Designing a minibinder for a phage tail component

The surface this binder covers is mostly helical, with a short stretch of strand and loop beside the helices, and it mixes nonpolar side chains with charged ones. It belongs to a tail component from an unclassified Caudoviricetes phage, and the sequence shown may be just one domain of that protein.

Target sequence: MAIRVGMTLHGLDELEAALRELPTRLAKNTLRRSLLKAAKIMEEAMAGNAPSNRLRVRIVTSASLSKRQRAMSPIKRKPSEVTVYVGSRPLRHAHLVEFGSGPRYNKAGAYRGSMPAHPYVRPGFDSTAMPVIVEFGRILGPEIERTAARYAKKQAKAKAYGNV

The binder is a helical miniprotein of 77 residues.

Starting binder sequence: MKTPAERYSEALRERLRRTDDPEDRLAIAFLRFALGIQSGDREAAEEFRDALRESDDRELAALFLEDIEELLEEMDS

Co-folded model of the target and the binder:
Amino acid sequence: MAIRVGMTLHGLDELEAALRELPTRLAKNTLRRSLLKAAKIMEEAMAGNAPSNRLRVRIVTSASLSKRQRAMSPIKRKPSEVTVYVGSRPLRHAHLVEFGSGPRYNKAGAYRGSMPAHPYVRPGFDSTAMPVIVEFGRILGPEIERTAARYAKKQAKAKAYGNV
Amino acid sequence: MKTPAERYSEALRERLRRTDDPEDRLAIAFLRFALGIQSGDREAAEEFRDALRESDDRELAALFLEDIEELLEEMDS
């Protein structure tokens, strides 16, 4: 079973509006980079809690690598993966993935099983949720400023060429 | 002179005032808190605390409320 922890990112339009000089594409990239860096804290905690080295090496942080991580699993259980989203309901999505459904039955009434819990993922998430937010904040401000500065230099150079 | 991050935080503050959905408010308050944590922005921390208290997601609130309240106490010292 693939486990995905995420926050839905809101405020992308607000980021563009507030900065006026920063296109939405650059704002998306800045938020994604900052979140991926901060999520390394969570990845390391999940890996440290993993019950085996085989599960440890499957813990990744990605918005774009989840298919590759699942393909590396030798068991039909979904690989351990973390997709990090910043938004309003990250824990509800994590609970749906991590705990699955309760007991389930096929159409003939026979027990099909339940989705087994992977306690190393949830404890790693719970223990690092606040540290990830702190680290994300530490990274995000400077990343916004660096991205805005680079964009402003590019725009100034383009105007100089256009005016010459 | 305001930095780009400060302008973004102020835009989020304005949006928060106009947002009624508790979960949208929580997402906005979260971003403001993250942007303000290194500078000790008490208002952003209080807004995040309040948004957590307003949220119907009690498990999420339980994860953060004690840490946020402890952080606010440290800001008062």

All structures here are computer models, and every effect on binding is predicted from those models rather than measured. Each design makes one or more swaps in the parent, meaning the best design so far, and is compared with it.

At the start, binder helix 1 lies against the target from E14 to L19 and from I144 to A148. Binder helix 2 meets target M7, L9 and H10 and runs along the target helix from M130 to L140. Binder helices 3 and 4 cover the region from target D126 to I133.

Problem: What does L12->D do in binder helix 1?

Solution: The design is a poorer predicted binder. Binder L12 packs against target E14 in the parent, while the aspartate version cannot be placed on the target with confidence. A shorter, negatively charged side chain next to a glutamate may be unfavorable, or the helix may simply miss the nonpolar leucine. The parent stays.

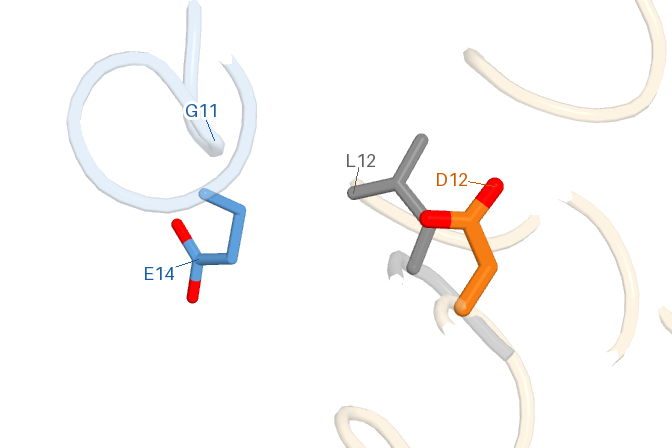
L12->D laid onto the parent's pose near target G11 and E14, with the old side chain in gray, the new one in orange and the target's residues in blue. In every panel, a dashed line is a polar contact in that particular model; the description keeps to bonds found in a majority of the models.

Problem: How does the binder fare with E59->R and L63->Y together in helix 4?

Solution: Predicted affinity is about the same. Binder E59 only grazes target R122, and arginine in its place brings a like charge close to that residue. Binder L63 packs against target D126, whereas tyrosine packs against both F125 and D126 and hydrogen bonds to R122 and D126. Repulsion from one swap may offset the new contacts of the other, or neither may matter much. Neither is carried forward.

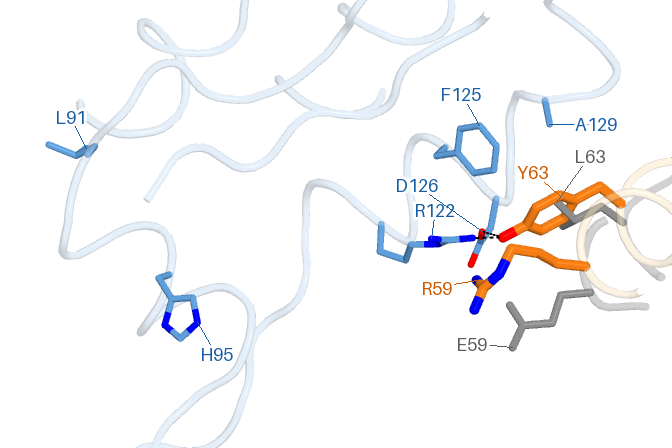
L63->Y and E59->R with target L91, H95, R122, F125, D126 and A129.

Problem: What follows from A5->R, near the start of binder helix 1?

Solution: This design is predicted to bind more tightly. The small alanine has only faint contact with target G141, I144 and E145, while arginine packs against G141. Glycine has no side chain, so the long arginine probably lies over an exposed patch of the target helix. Its positive charge may also suit the neighborhood of target E145, though no salt bridge is seen. The design with R5 becomes the parent.

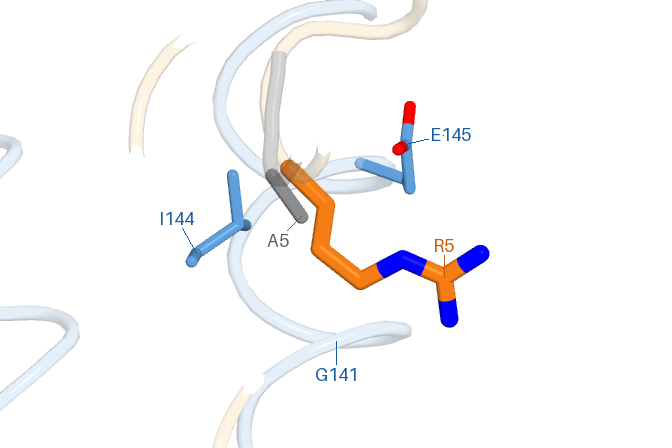
A5->R with target G141, I144 and E145.

Problem: What is the effect of L12->F in binder helix 1?

Solution: Predicted affinity is much lower. Binder L12 has no steady contact with the target in this parent, yet phenylalanine leaves the complex without a reliable pose, so the contacts do not explain the loss. Both a small charged residue and a large aromatic one fare poorly here, which suggests that leucine's size and shape matter, perhaps for packing within the binder. L12 is retained.

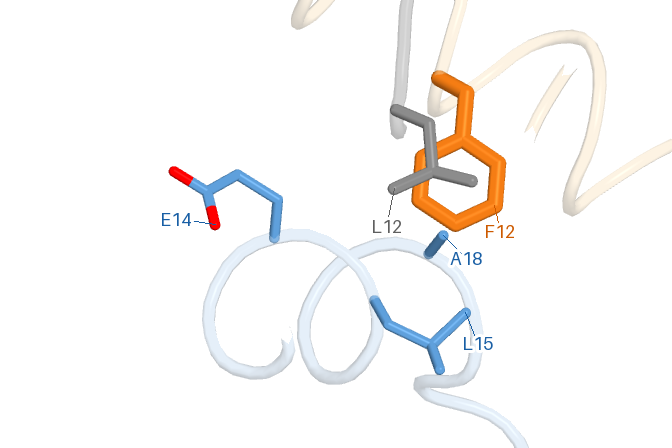
L12->F with target E14, L15 and A18.

Problem: What happens when R15->L in binder helix 1 is combined with L31->M in helix 2?

Solution: The design is expected to be a much weaker binder. In the parent, binder R15 packs against target E14 and forms a salt bridge with it, and binder L31 packs against target F136. With both swaps, no dependable pose emerges. Leucine cannot pair with a glutamate's charge, so losing the salt bridge is a plausible cause, but this design alone cannot separate the two swaps. The parent is unchanged.

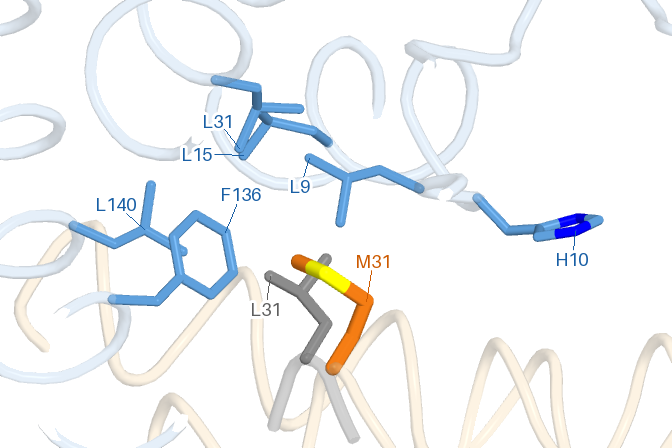
The binder's L31->M swap with target L9, H10, L15, L31, F136 and L140.

Problem: How does Y8->M in binder helix 1 compare with the parent?

Solution: It is predicted to bind more weakly. Binder Y8 packs against target L15 and I144, spanning two target helices, and in the starting design it also hydrogen bonds to the backbone of target G11. With methionine, the binder's placement becomes uncertain. A flexible chain with no ring or hydroxyl probably anchors this spot less well. Y8 stays.

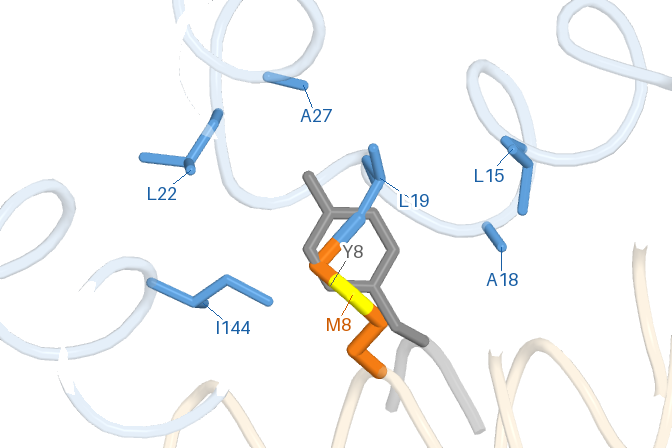
Y8->M with target L15, A18, L19, L22, A27 and I144.

Problem: What comes of A34->N in binder helix 2?

Solution: The result is a far poorer predicted binder. Binder A34 packs against target F136, and the asparagine version yields no trustworthy pose. The likely reason is that the helices approach closely here, leaving little room for a larger side chain and few partners for a polar amide. Asparagine is also less suited to a helix than alanine. The swap is dropped.

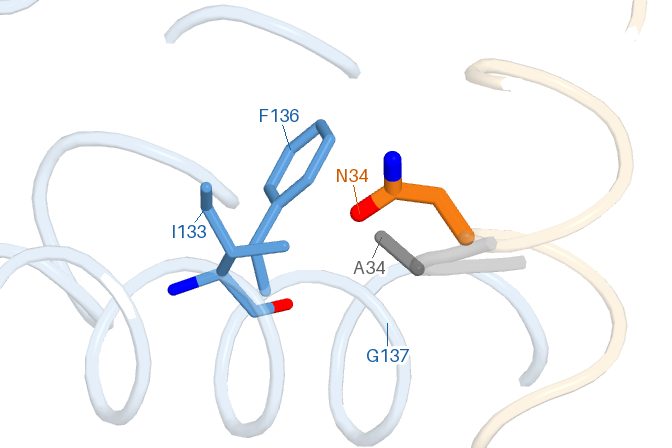
A34->N with target I133, F136 and G137.

Problem: What do F30->M in binder helix 2 and F64->H in helix 4 do as a pair?

Solution: Predicted affinity is much higher. Binder F30 packs against target L9, I133 and F136, and methionine keeps only the contact with I133. Binder F64 packs against target A129, M130 and I133, and histidine keeps A129 and M130. Elsewhere, binder R7 gains packing against target A18, while binder A34 loses contact with target F136 and binder I68 with target M130.

The thinner set of contacts does not readily explain the gain. Two bulky rings may have crowded target I133, so that slimmer side chains let the binder settle better, but neither swap can be credited alone. Both pass into the new parent.

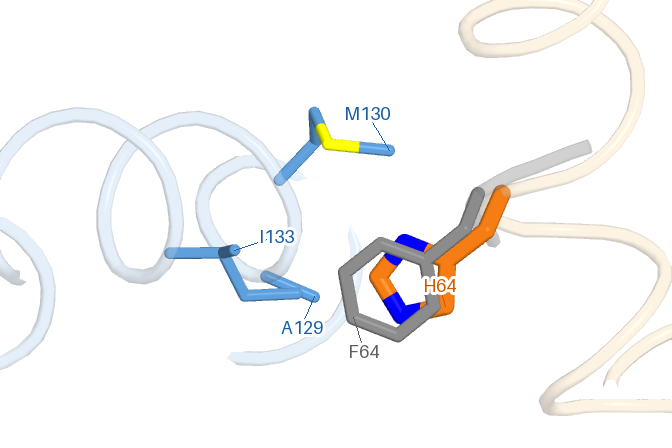
F64->H with target A129, M130 and I133.

Problem: How does the binder respond to P4->L at the start of helix 1?

Solution: It is predicted to bind far more weakly. Binder P4 packs against target L19, E145 and A148. Leucine keeps L19 and E145, trades A148 for I144 and makes a backbone hydrogen bond to E145. Binder R7 gains a salt bridge with target E21 and no longer sits near the like charge of target R20, while binder L12 loses its packing against target E14.

Much of this looks favorable, so the contacts leave the loss unexplained. Proline is rigid and suits the first turn of a helix, and it may hold this end in a useful shape. The parent keeps P4.

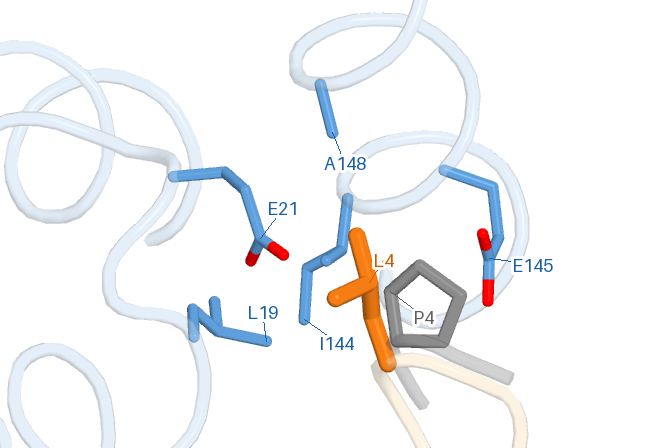
P4->L with target L19, E21, I144, E145 and A148.

Problem: What does L31->M do on its own in binder helix 2?

Solution: This design is expected to be a stronger binder. Leucine packs against target F136, whereas the longer, unbranched methionine reaches both F136 and target L9, restoring coverage of L9 that binder F30 once supplied. Binder I28 now packs against target H10 and binder A34 regains target F136, although binder P4 loses target L19. Methionine's flexibility probably helps it fit between the target's strand and helix.

The result also points to R15->L as the likelier cause of the earlier pair's loss, with some doubt because the parent has since changed. M31 is carried forward.

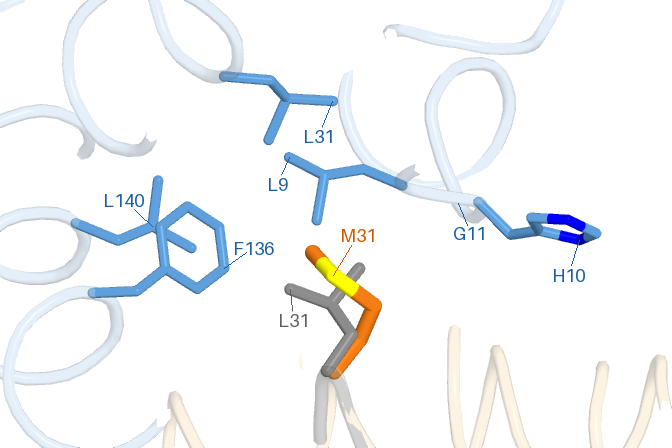
The binder's L31->M swap with target L9, H10, G11, L31, F136 and L140.

Problem: What is the outcome of L35->V in binder helix 2?

Solution: The design is predicted to bind about as tightly as the parent. Binder L35 packs against target L140, which the shorter valine only brushes. Binder I37 picks up target G137 and R138, and contact with target M130 is gained by binder F48 and lost by binder F33. These small adjustments may make up for the shorter reach. The parent stands.

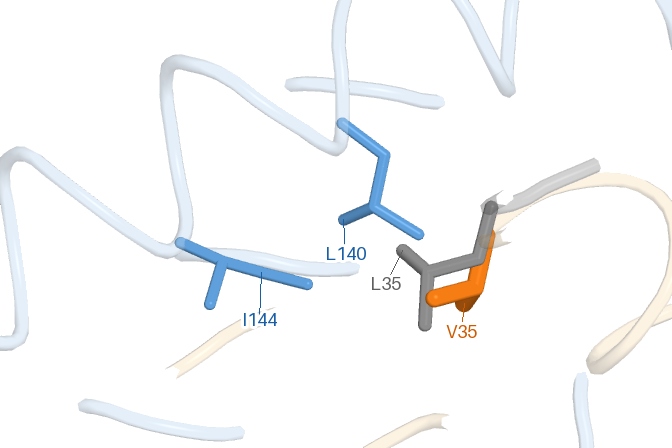
L35->V with target L140 and I144.

Problem: And what about I37->V, in the same binder helix?

Solution: Predicted affinity is essentially unchanged. Both side chains are branched and nonpolar, and both pack against target V134, so isoleucine's extra carbon seems to add little. I37 stays.

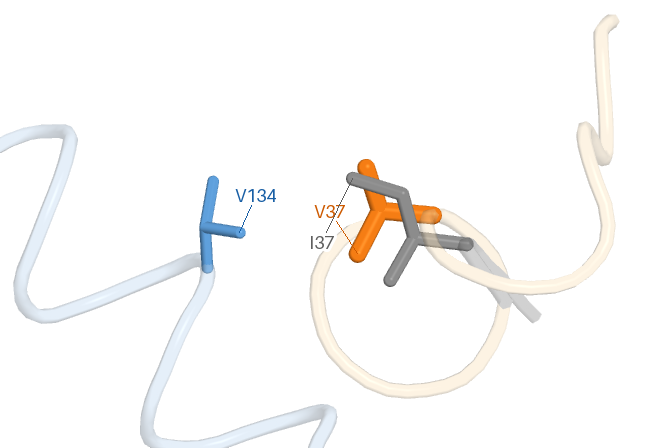
I37->V with target V134.

Problem: What does D24->E do in binder helix 2?

Solution: The design is a comparable predicted binder. Aspartate and glutamate alike make only glancing contact with target H10. The swap keeps the charge and adds length without finding a new partner, as might be expected at the rim of an interface. It is not adopted.

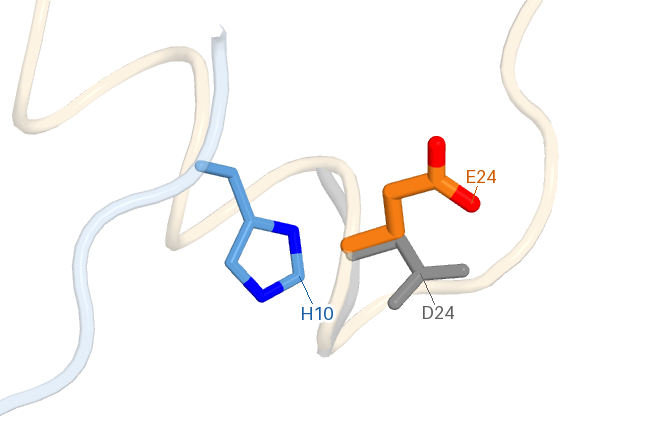
D24->E with target H10.

Problem: How does D67->P in binder helix 4 turn out?

Solution: Predicted affinity holds about level. Binder D67 packs against target M130, and proline does too, which suggests that the negative charge is not needed for this contact. Proline often disrupts a helix, so an even result in a model is no assurance about folding. D67 remains.

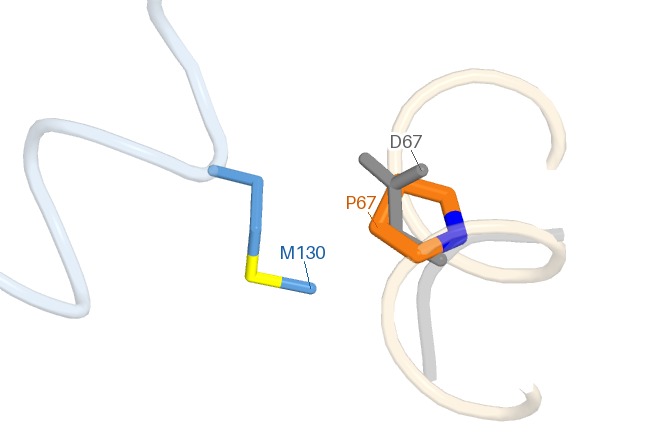
D67->P with target M130.

Problem: What happens with M31->F in binder helix 2?

Solution: The design is expected to be a far weaker binder. Methionine packs against target L9 and F136. Phenylalanine touches both and adds target H10, but the binder shifts on the target. In binder helix 1, R5 loses its backbone hydrogen bond to target E145, and R7 loses its packing against target A18 while also moving away from target R20. The rigid ring probably needs more room than leucine or methionine and displaces the binder. M31 stays.

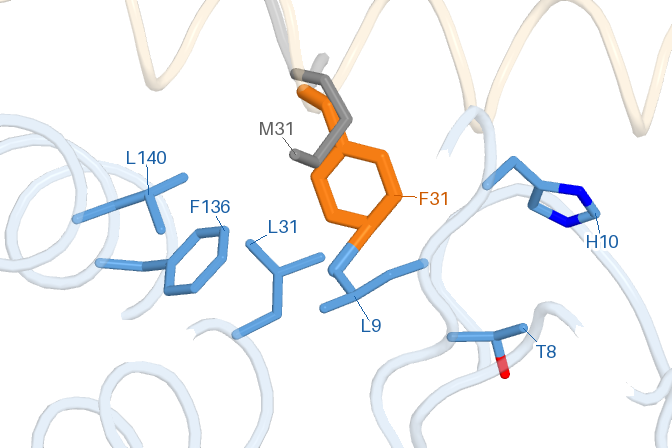
The binder's M31->F swap with target T8, L9, H10, L31, F136 and L140.

The best design overall carries A5->R, F30->M, L31->M and F64->H. It is a far better predicted binder than the starting design, and its interface is modelled with confidence.

Final binder sequence: MKTPRERYSEALRERLRRTDDPEDRLAIAMMRFALGIQSGDREAAEEFRDALRESDDRELAALHLEDIEELLEEMDS

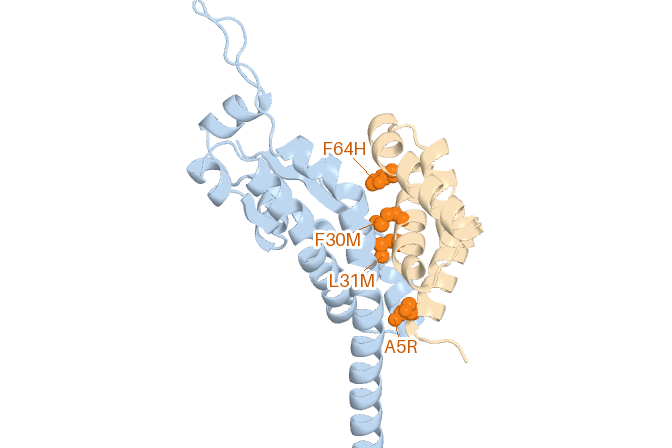
The whole final complex, with the target in pale blue, the binder in pale orange and the side chains that differ from the start as orange spheres.

For this target, the predictions favor a well-anchored binder helix 1. That means a rigid P4 against target E145 and A148, a long R5 over target G141, and an aromatic Y8 against target L15 and I144 with a hydrogen bond to the backbone of G11. Beside target E14, they favor leucine at binder position 12 and probably the salt bridge from binder R15.

In the nonpolar center, they favor fit over bulk: a flexible binder M31 against target L9 and F136, a small binder A34 against F136, and the pair M30 and H64 over target A129, M130 and I133. Binder positions 24, 35, 37 and 67 accept the swaps tried with little predicted change, as do 59 and 63 together.

The predictions argue against leucine at binder position 4, methionine at 8, aspartate or phenylalanine at 12, phenylalanine at 31, asparagine at 34 and, less certainly, leucine at 15. Extra contacts are a poor guide here when the swap that brings them also disturbs how the binder sits.